The target is a STAS domain-containing protein from Actinoallomurus.

Target sequence: MVKDLDVDVTDVSGPIAVLTVKGELNLYTSGGFRTAVRGAGGHGHPHLILDVSGVPFCDSSGLSALIMLHRWAGEAGGSFTLAAVPDRMARLLQMSGVDQTIPIQPTVREALERHPHRGDRTSAPQG

Starting minibinder sequence: MSEEERLHKIFQYLLEGIILREERGLSDEQFKRVMEKLAEENFDDPEDKETFYEFFRNYMRRQA

Modelled complex:
Amino acid sequence: MVKDLDVDVTDVSGPIAVLTVKGELNLYTSGGFRTAVRGAGGHGHPHLILDVSGVPFCDSSGLSALIMLHRWAGEAGGSFTLAAVPDRMARLLQMSGVDQTIPIQPTVREALERHPHRGDRTSAPQG
Amino acid sequence: MSEEERLHKIFQYLLEGIILREERGLSDEQFKRVMEKLAEENFDDPEDKETFYEFFRNYMRRQA
């Protein structure tokens, strides 16, 4: 059964947007996931924090999507951070070594508080 | 192959090698040899090999 995945902008703090993700990251949802995140990041908020507390499952296609978004954000002059990673997903990120490439914070609050651009003004969108 | 498909393939082989190590109890030397073989046999593009080795090194750093 193909499961849906939802991405919503749930907070904004200057150049930082918090996106909340719900559903499974798999072969069927990874394309839509990437498109939705890139759409949210193209509107003056180059720094993205993804709240993945609602993502109970991620596989190799999910890992691919996460790395592509991390690369895309960096190329656009922004950043890409995961927050509130569930235990099962955290295990996969550790096994793959992706946790050493993509910044991870225990909570959205900590991701915001520790963000290098906390308090910065919103810049013009970068492509 | 698209960039997404290339990365997907990289993670598929990376995880296969890591799971093999864990299931078989491979030594560090055996594991390194398996991962080198996986990289050389399955990726022609040097950039794809480098990405595979980047994540392999990340995994090994955690084990140290």

Every structure and binding effect described here is computed, and none is measured.

## Trial 1

L14V/I18E is predicted to impair binding. In the starting design, these residues of binder helix 1 rest against target S96 and M95, respectively. The variant has no reliable pose, but shortening a leucine and placing a charge beside methionine could both weaken nonpolar packing.

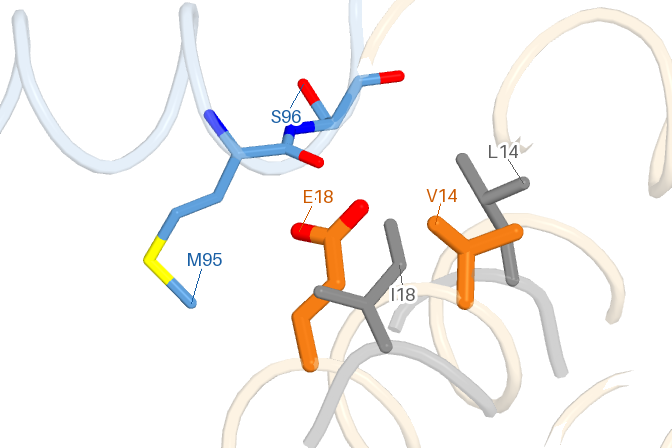
L14V/I18E beside target M95 and S96, with old side chains gray, new ones orange and target residues blue. Throughout, dashed lines are the polar contacts of just the one model drawn; some don't hold up in repeat predictions, and the text doesn't count them.

## Trial 2

With E3M/L14Q/E54H, predicted binding is greatly reduced. Binder E3 lies against target M68 and forms a salt bridge with R71, which methionine cannot do. Glutamine makes binder position 14 polar, while E54, in helix 3, only grazes target T101. The variant's placement is uncertain, and the loss cannot be assigned to one mutation.

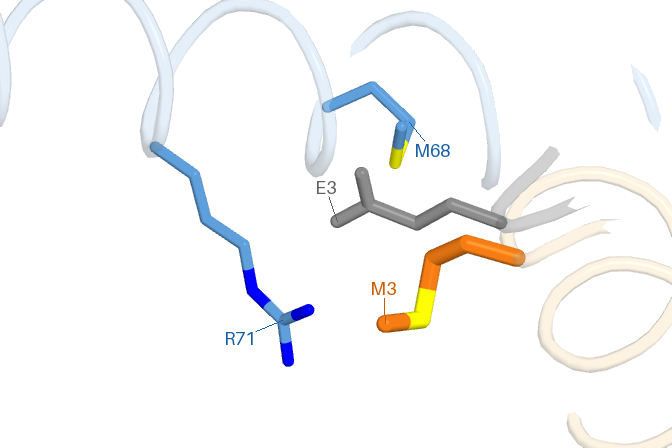
E3M with target M68 and R71.

## Trial 3

L14F/R61K comes out far behind in the prediction, without a dependable binding mode. Binder R61 hardly reaches target Q100, and lysine keeps its charge. That makes L14F the likelier cause: the space beside target S96 may suit leucine's shape better than a rigid ring.

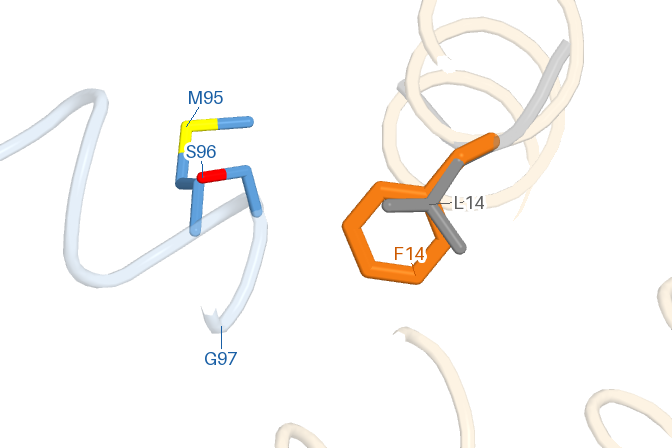
L14F near target M95, S96 and G97, overlaid on the earlier design's pose.

## Trial 4

For E3Y/Y59L, the predicted effect is strongly negative, and the complex is poorly defined. Tyrosine at binder position 3 gives up the charge that pairs with target R71. In helix 3, leucine replaces the ring that leans on target M95 and may not reproduce its fit.

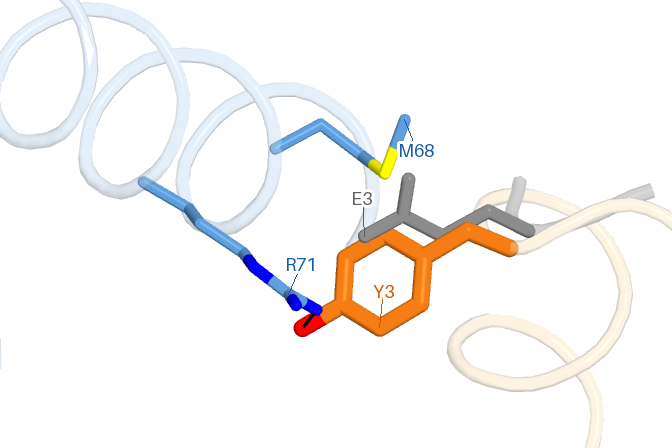
E3Y with target M68 and R71.

## Trial 5

Predicted binding is reduced by Q12F/L15V. Binder Q12 only skims target S60, whereas L15 nestles against target L92, M95 and S96. No trustworthy pose emerges, but the shorter, beta-branched valine plausibly fills this largely hydrophobic patch less well.

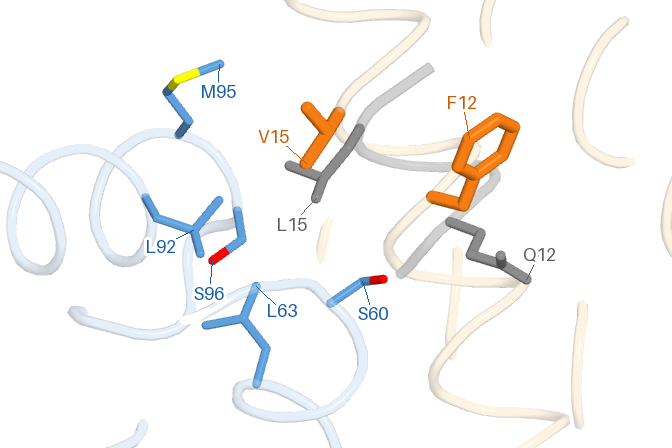
Q12F/L15V with target S60, L92, M95 and S96.

## Trial 6

E3Y/L7D/Q12S is predicted to impair binding severely, leaving the binder's position unresolved. Binder L7 covers target S64, I67 and M68, where aspartate would probably bury a charge against mostly nonpolar surface. The bridge to target R71 also loses its acid, while Q12 has little contact to lose.

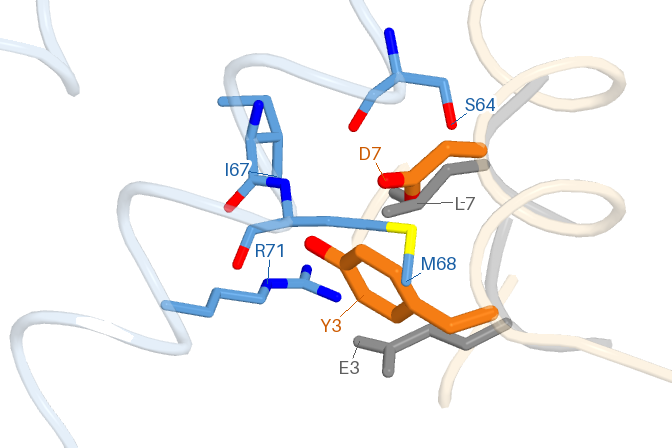
E3Y/L7D with target S64, I67, M68 and R71, overlaid on the earlier design's pose.

## Trial 7

F55M/N58Q falls far behind in the prediction. In binder helix 3, F55 presses against target I67, G97 and V98, and N58 hydrogen bonds to target T101 and the G97 backbone. The new contacts cannot be established, but methionine lacks the flat ring, and glutamine's extra carbon may misplace the amide.

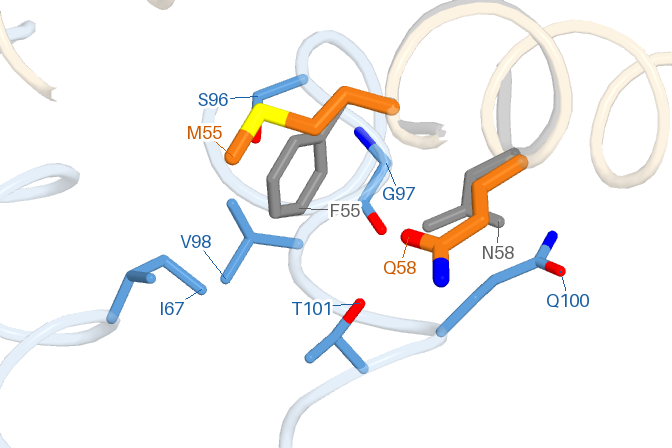
F55M/N58Q with target I67, G97, V98 and T101, overlaid on the earlier design's pose.

## Trial 8

The predicted effect of F11Y/N58S/Y59F is sharply negative, with no convincing docked structure. Binder F11 sits centrally among target S60, L63, S64, I67, S96 and V98, where an added hydroxyl may not fit. Serine may fall short of N58's hydrogen-bond partners, and Y59F removes a hydroxyl from the ring beside target M95.

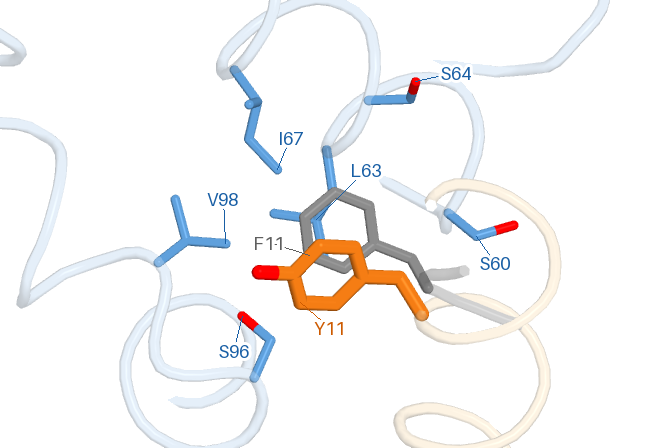
F11Y among target S60, L63, S64, I67, S96 and V98.

## Trial 9

H8F/R62E leaves predicted binding much reduced and the pose in doubt. Binder H8 touches target S61 and hydrogen bonds to S60; phenylalanine offers bulk without that polarity. Binder R62 lies along target Q94 and pairs with D99, so reversing its charge probably turns attraction into repulsion.

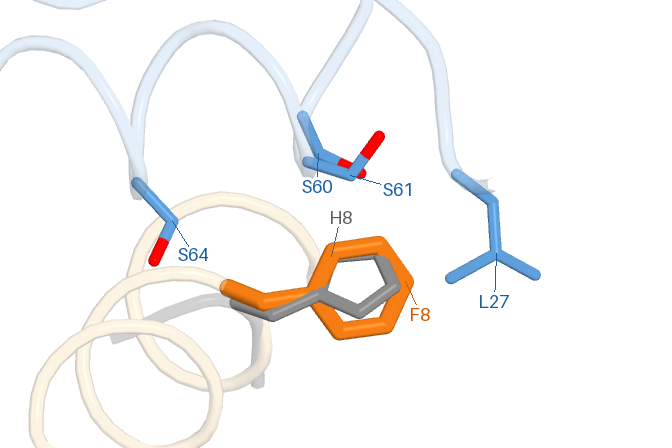
H8F near target S60, S61 and S64, overlaid on the earlier design's pose.

## Trial 10

L7N/L15Q/R61Y is predicted to impair binding greatly. Polar amides replace the binder leucines that cover target I67 and M68 at one end of the site and L92 and M95 at the other. Although the variant cannot be placed reliably, lost hydrophobic packing seems a likelier cause than changing the peripheral R61.

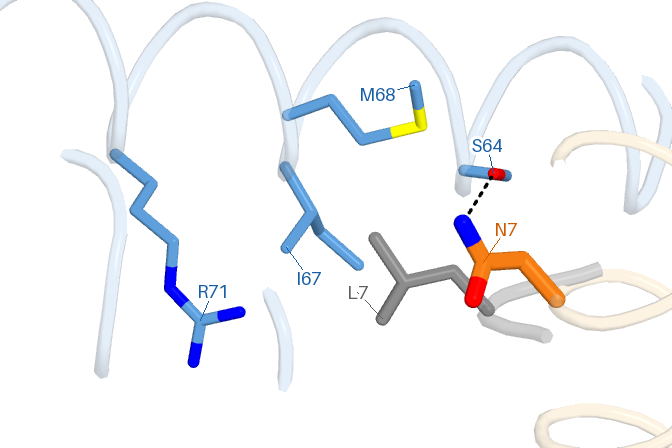
L7N with target S64, I67, M68 and R71.

## Trial 11

With E4Q/L14I/Y59W, the design comes out far behind in the prediction and has no settled pose. Binder E4 hydrogen bonds to target S30, makes a backbone hydrogen bond with S64 and pairs with R34. Glutamine cannot keep that salt bridge. The other mutations alter branching beside target S96 and add bulk beside M95, so shape may also contribute.

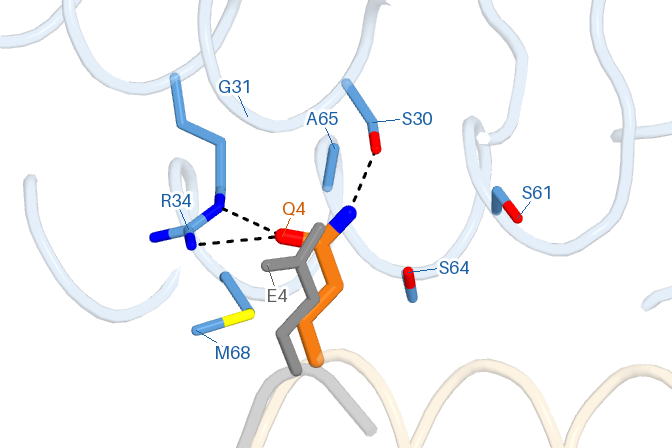
E4Q with target S30, R34, S64 and M68.

## Trial 12

H8F/E54A has a large negative predicted effect, again without a credible pose. Binder E54 makes only marginal contact with target T101. Since H8F also appears in trial 9, a large nonpolar ring may be a poor match for target S60 and S61, though neither trial tests it alone.

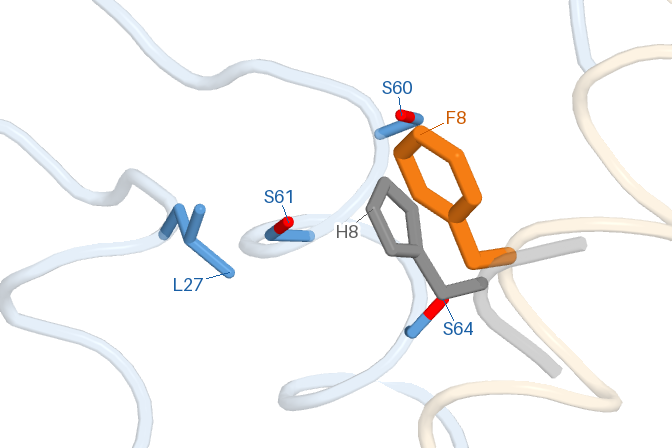
H8F near target L27, S60, S61 and S64.

## Trial 13

Predicted binding is heavily reduced for E3A/L15I/N58E, whose contacts remain uncertain. Alanine cannot pair with target R71, and isoleucine changes the shape presented to target L92 and M95. Glutamate at binder position 58 loses asparagine's hydrogen-bond donor, probably a handicap beside the target G97 backbone.

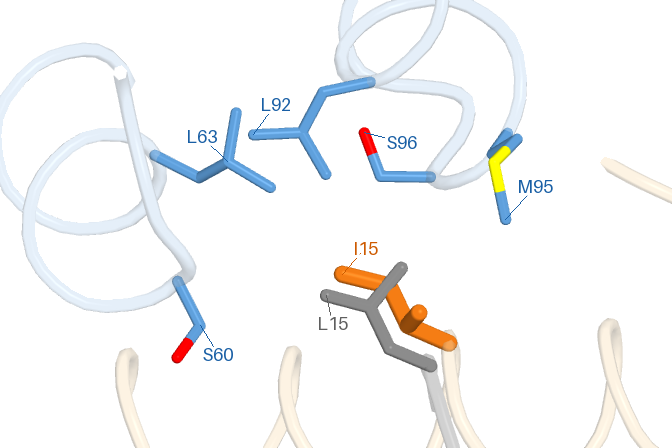
L15I with target L92, M95 and S96.

## Trial 14

E3Q/E4L/R62K is predicted to impair binding substantially and yields no reliable complex. It neutralizes the binder acids that pair with target R71 and R34, a plausible reason for the loss. Lysine preserves the charge facing target D99, though with less reach than arginine.

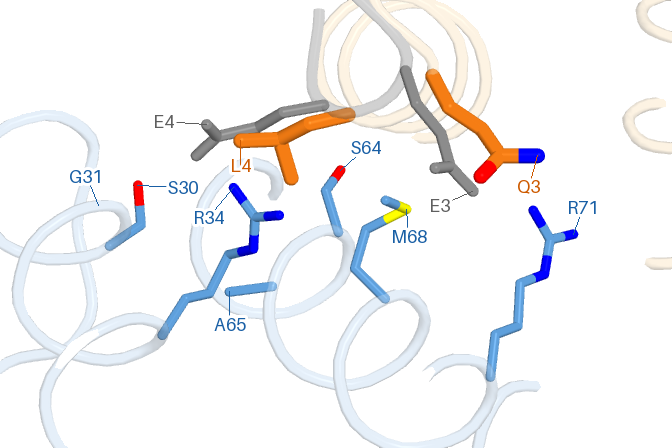
E3Q/E4L with target S30, R34, M68 and R71.

## Trial 15

H8A/Y13V/E41K comes out ahead in the prediction and replaces the starting design as the running best. Binder A8 gives up histidine's hydrogen bond to target S60 and only brushes S60, S61 and S64. Binder positions 13 and 41, in helices 1 and 2, have no consistent target contact before or after.

The contacts do not explain the gain, and no mutation is isolated. The histidine is evidently dispensable here, and a small, helix-favoring residue may suit this serine-rich surface better than phenylalanine.

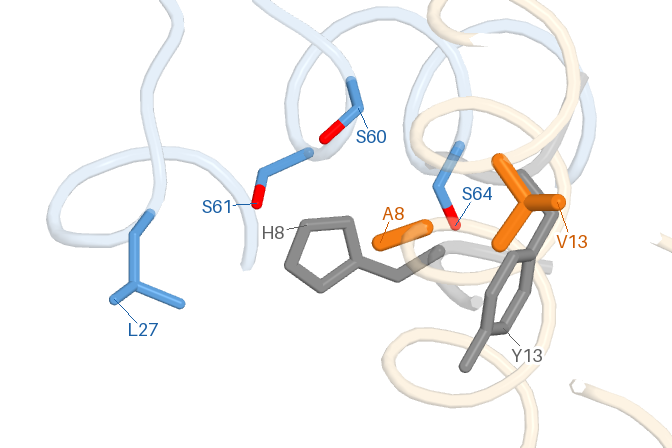
H8A/Y13V, with target L27, S60, S61 and S64.

## Trial 16

Adding I18V/I19M to the running best greatly improves predicted binding, and both mutations are carried forward. Binder V18 keeps isoleucine's contact with target M95, while M19 settles against that methionine, which I19 scarcely reaches. The longer, flexible side chain plausibly extends the hydrophobic cover, although V18 may share the credit. Unlike the glutamate of trial 1, valine keeps position 18 nonpolar.

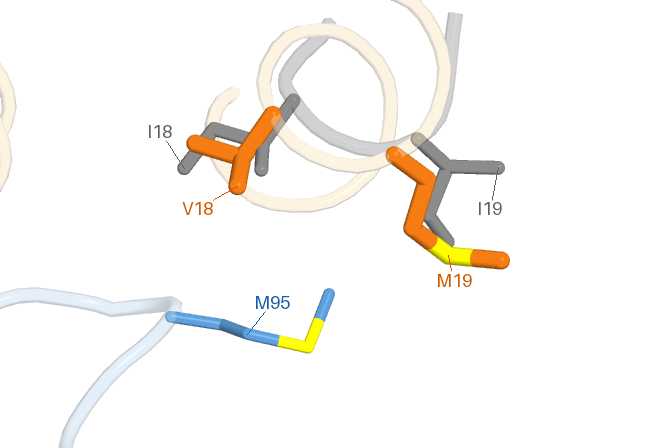
I18V/I19M beside target M95.

## Trial 17

For E4D/N58I, the predicted effect is strongly negative, so the running best stands. Binder D4 retains the salt bridge to target R34 and the backbone hydrogen bond with S64, and it contacts M68, but the bond to S30 disappears. Binder I58 still lies against target G97 and Q100 but loses the hydrogen bonds to G97 and T101. A new backbone hydrogen bond between binder A8 and target S60 apparently cannot make up for these losses.

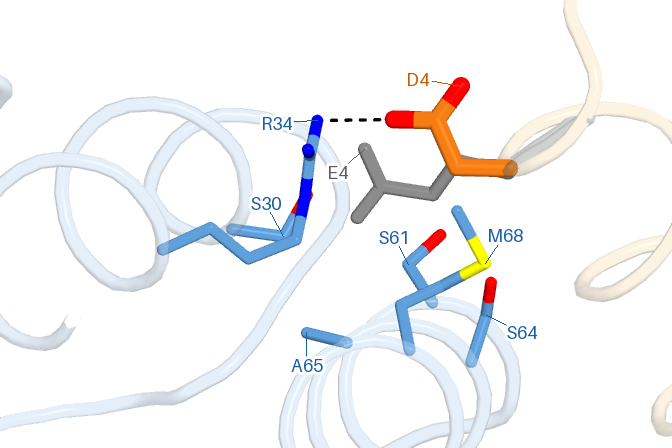
E4D with target S30, R34, S64 and M68.

## The resulting design

The best design overall comes from trial 16 and carries H8A/Y13V/I18V/I19M/E41K. Its predicted binding is greatly improved over the start, and its interface is modelled with confidence. It also shows a salt bridge between binder E22 and target R91 that the starting model lacks.

Final sequence: MSEEERLAKIFQVLLEGVMLREERGLSDEQFKRVMEKLAEKNFDDPEDKETFYEFFRNYMRRQA

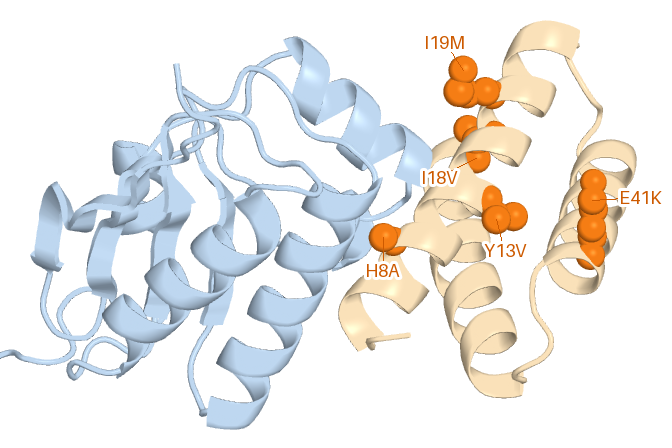
The final complex, with the target pale blue, the binder pale orange and side chains that differ from the start as orange spheres.

## What the target wants

The predictions favor a hydrophobic stripe on binder helix 1: L7 against target I67 and M68, F11 between L63 and V98, L14 at S96, and L15 at L92 and M95. Binder F55 adds a ring against target I67 and V98, while V18, M19 and Y59 surround target M95, the site of the largest predicted gain.

Around this core, they favor matched polar groups: binder E3, E4 and E22 facing target R71, R34 and R91, binder R62 facing target D99, and binder N58 bonding to target G97 and T101. Alanine suffices at binder position 8.

They argue against polar residues in the stripe, phenylalanine at position 8, removing or reversing the paired charges, and replacing N58. Even conservative swaps at binder L14, L15 and Y59 appear only in variants that fall behind. Because every trial combines mutations, and most of the weaker variants lack a reliable pose, these preferences remain inferences at each position.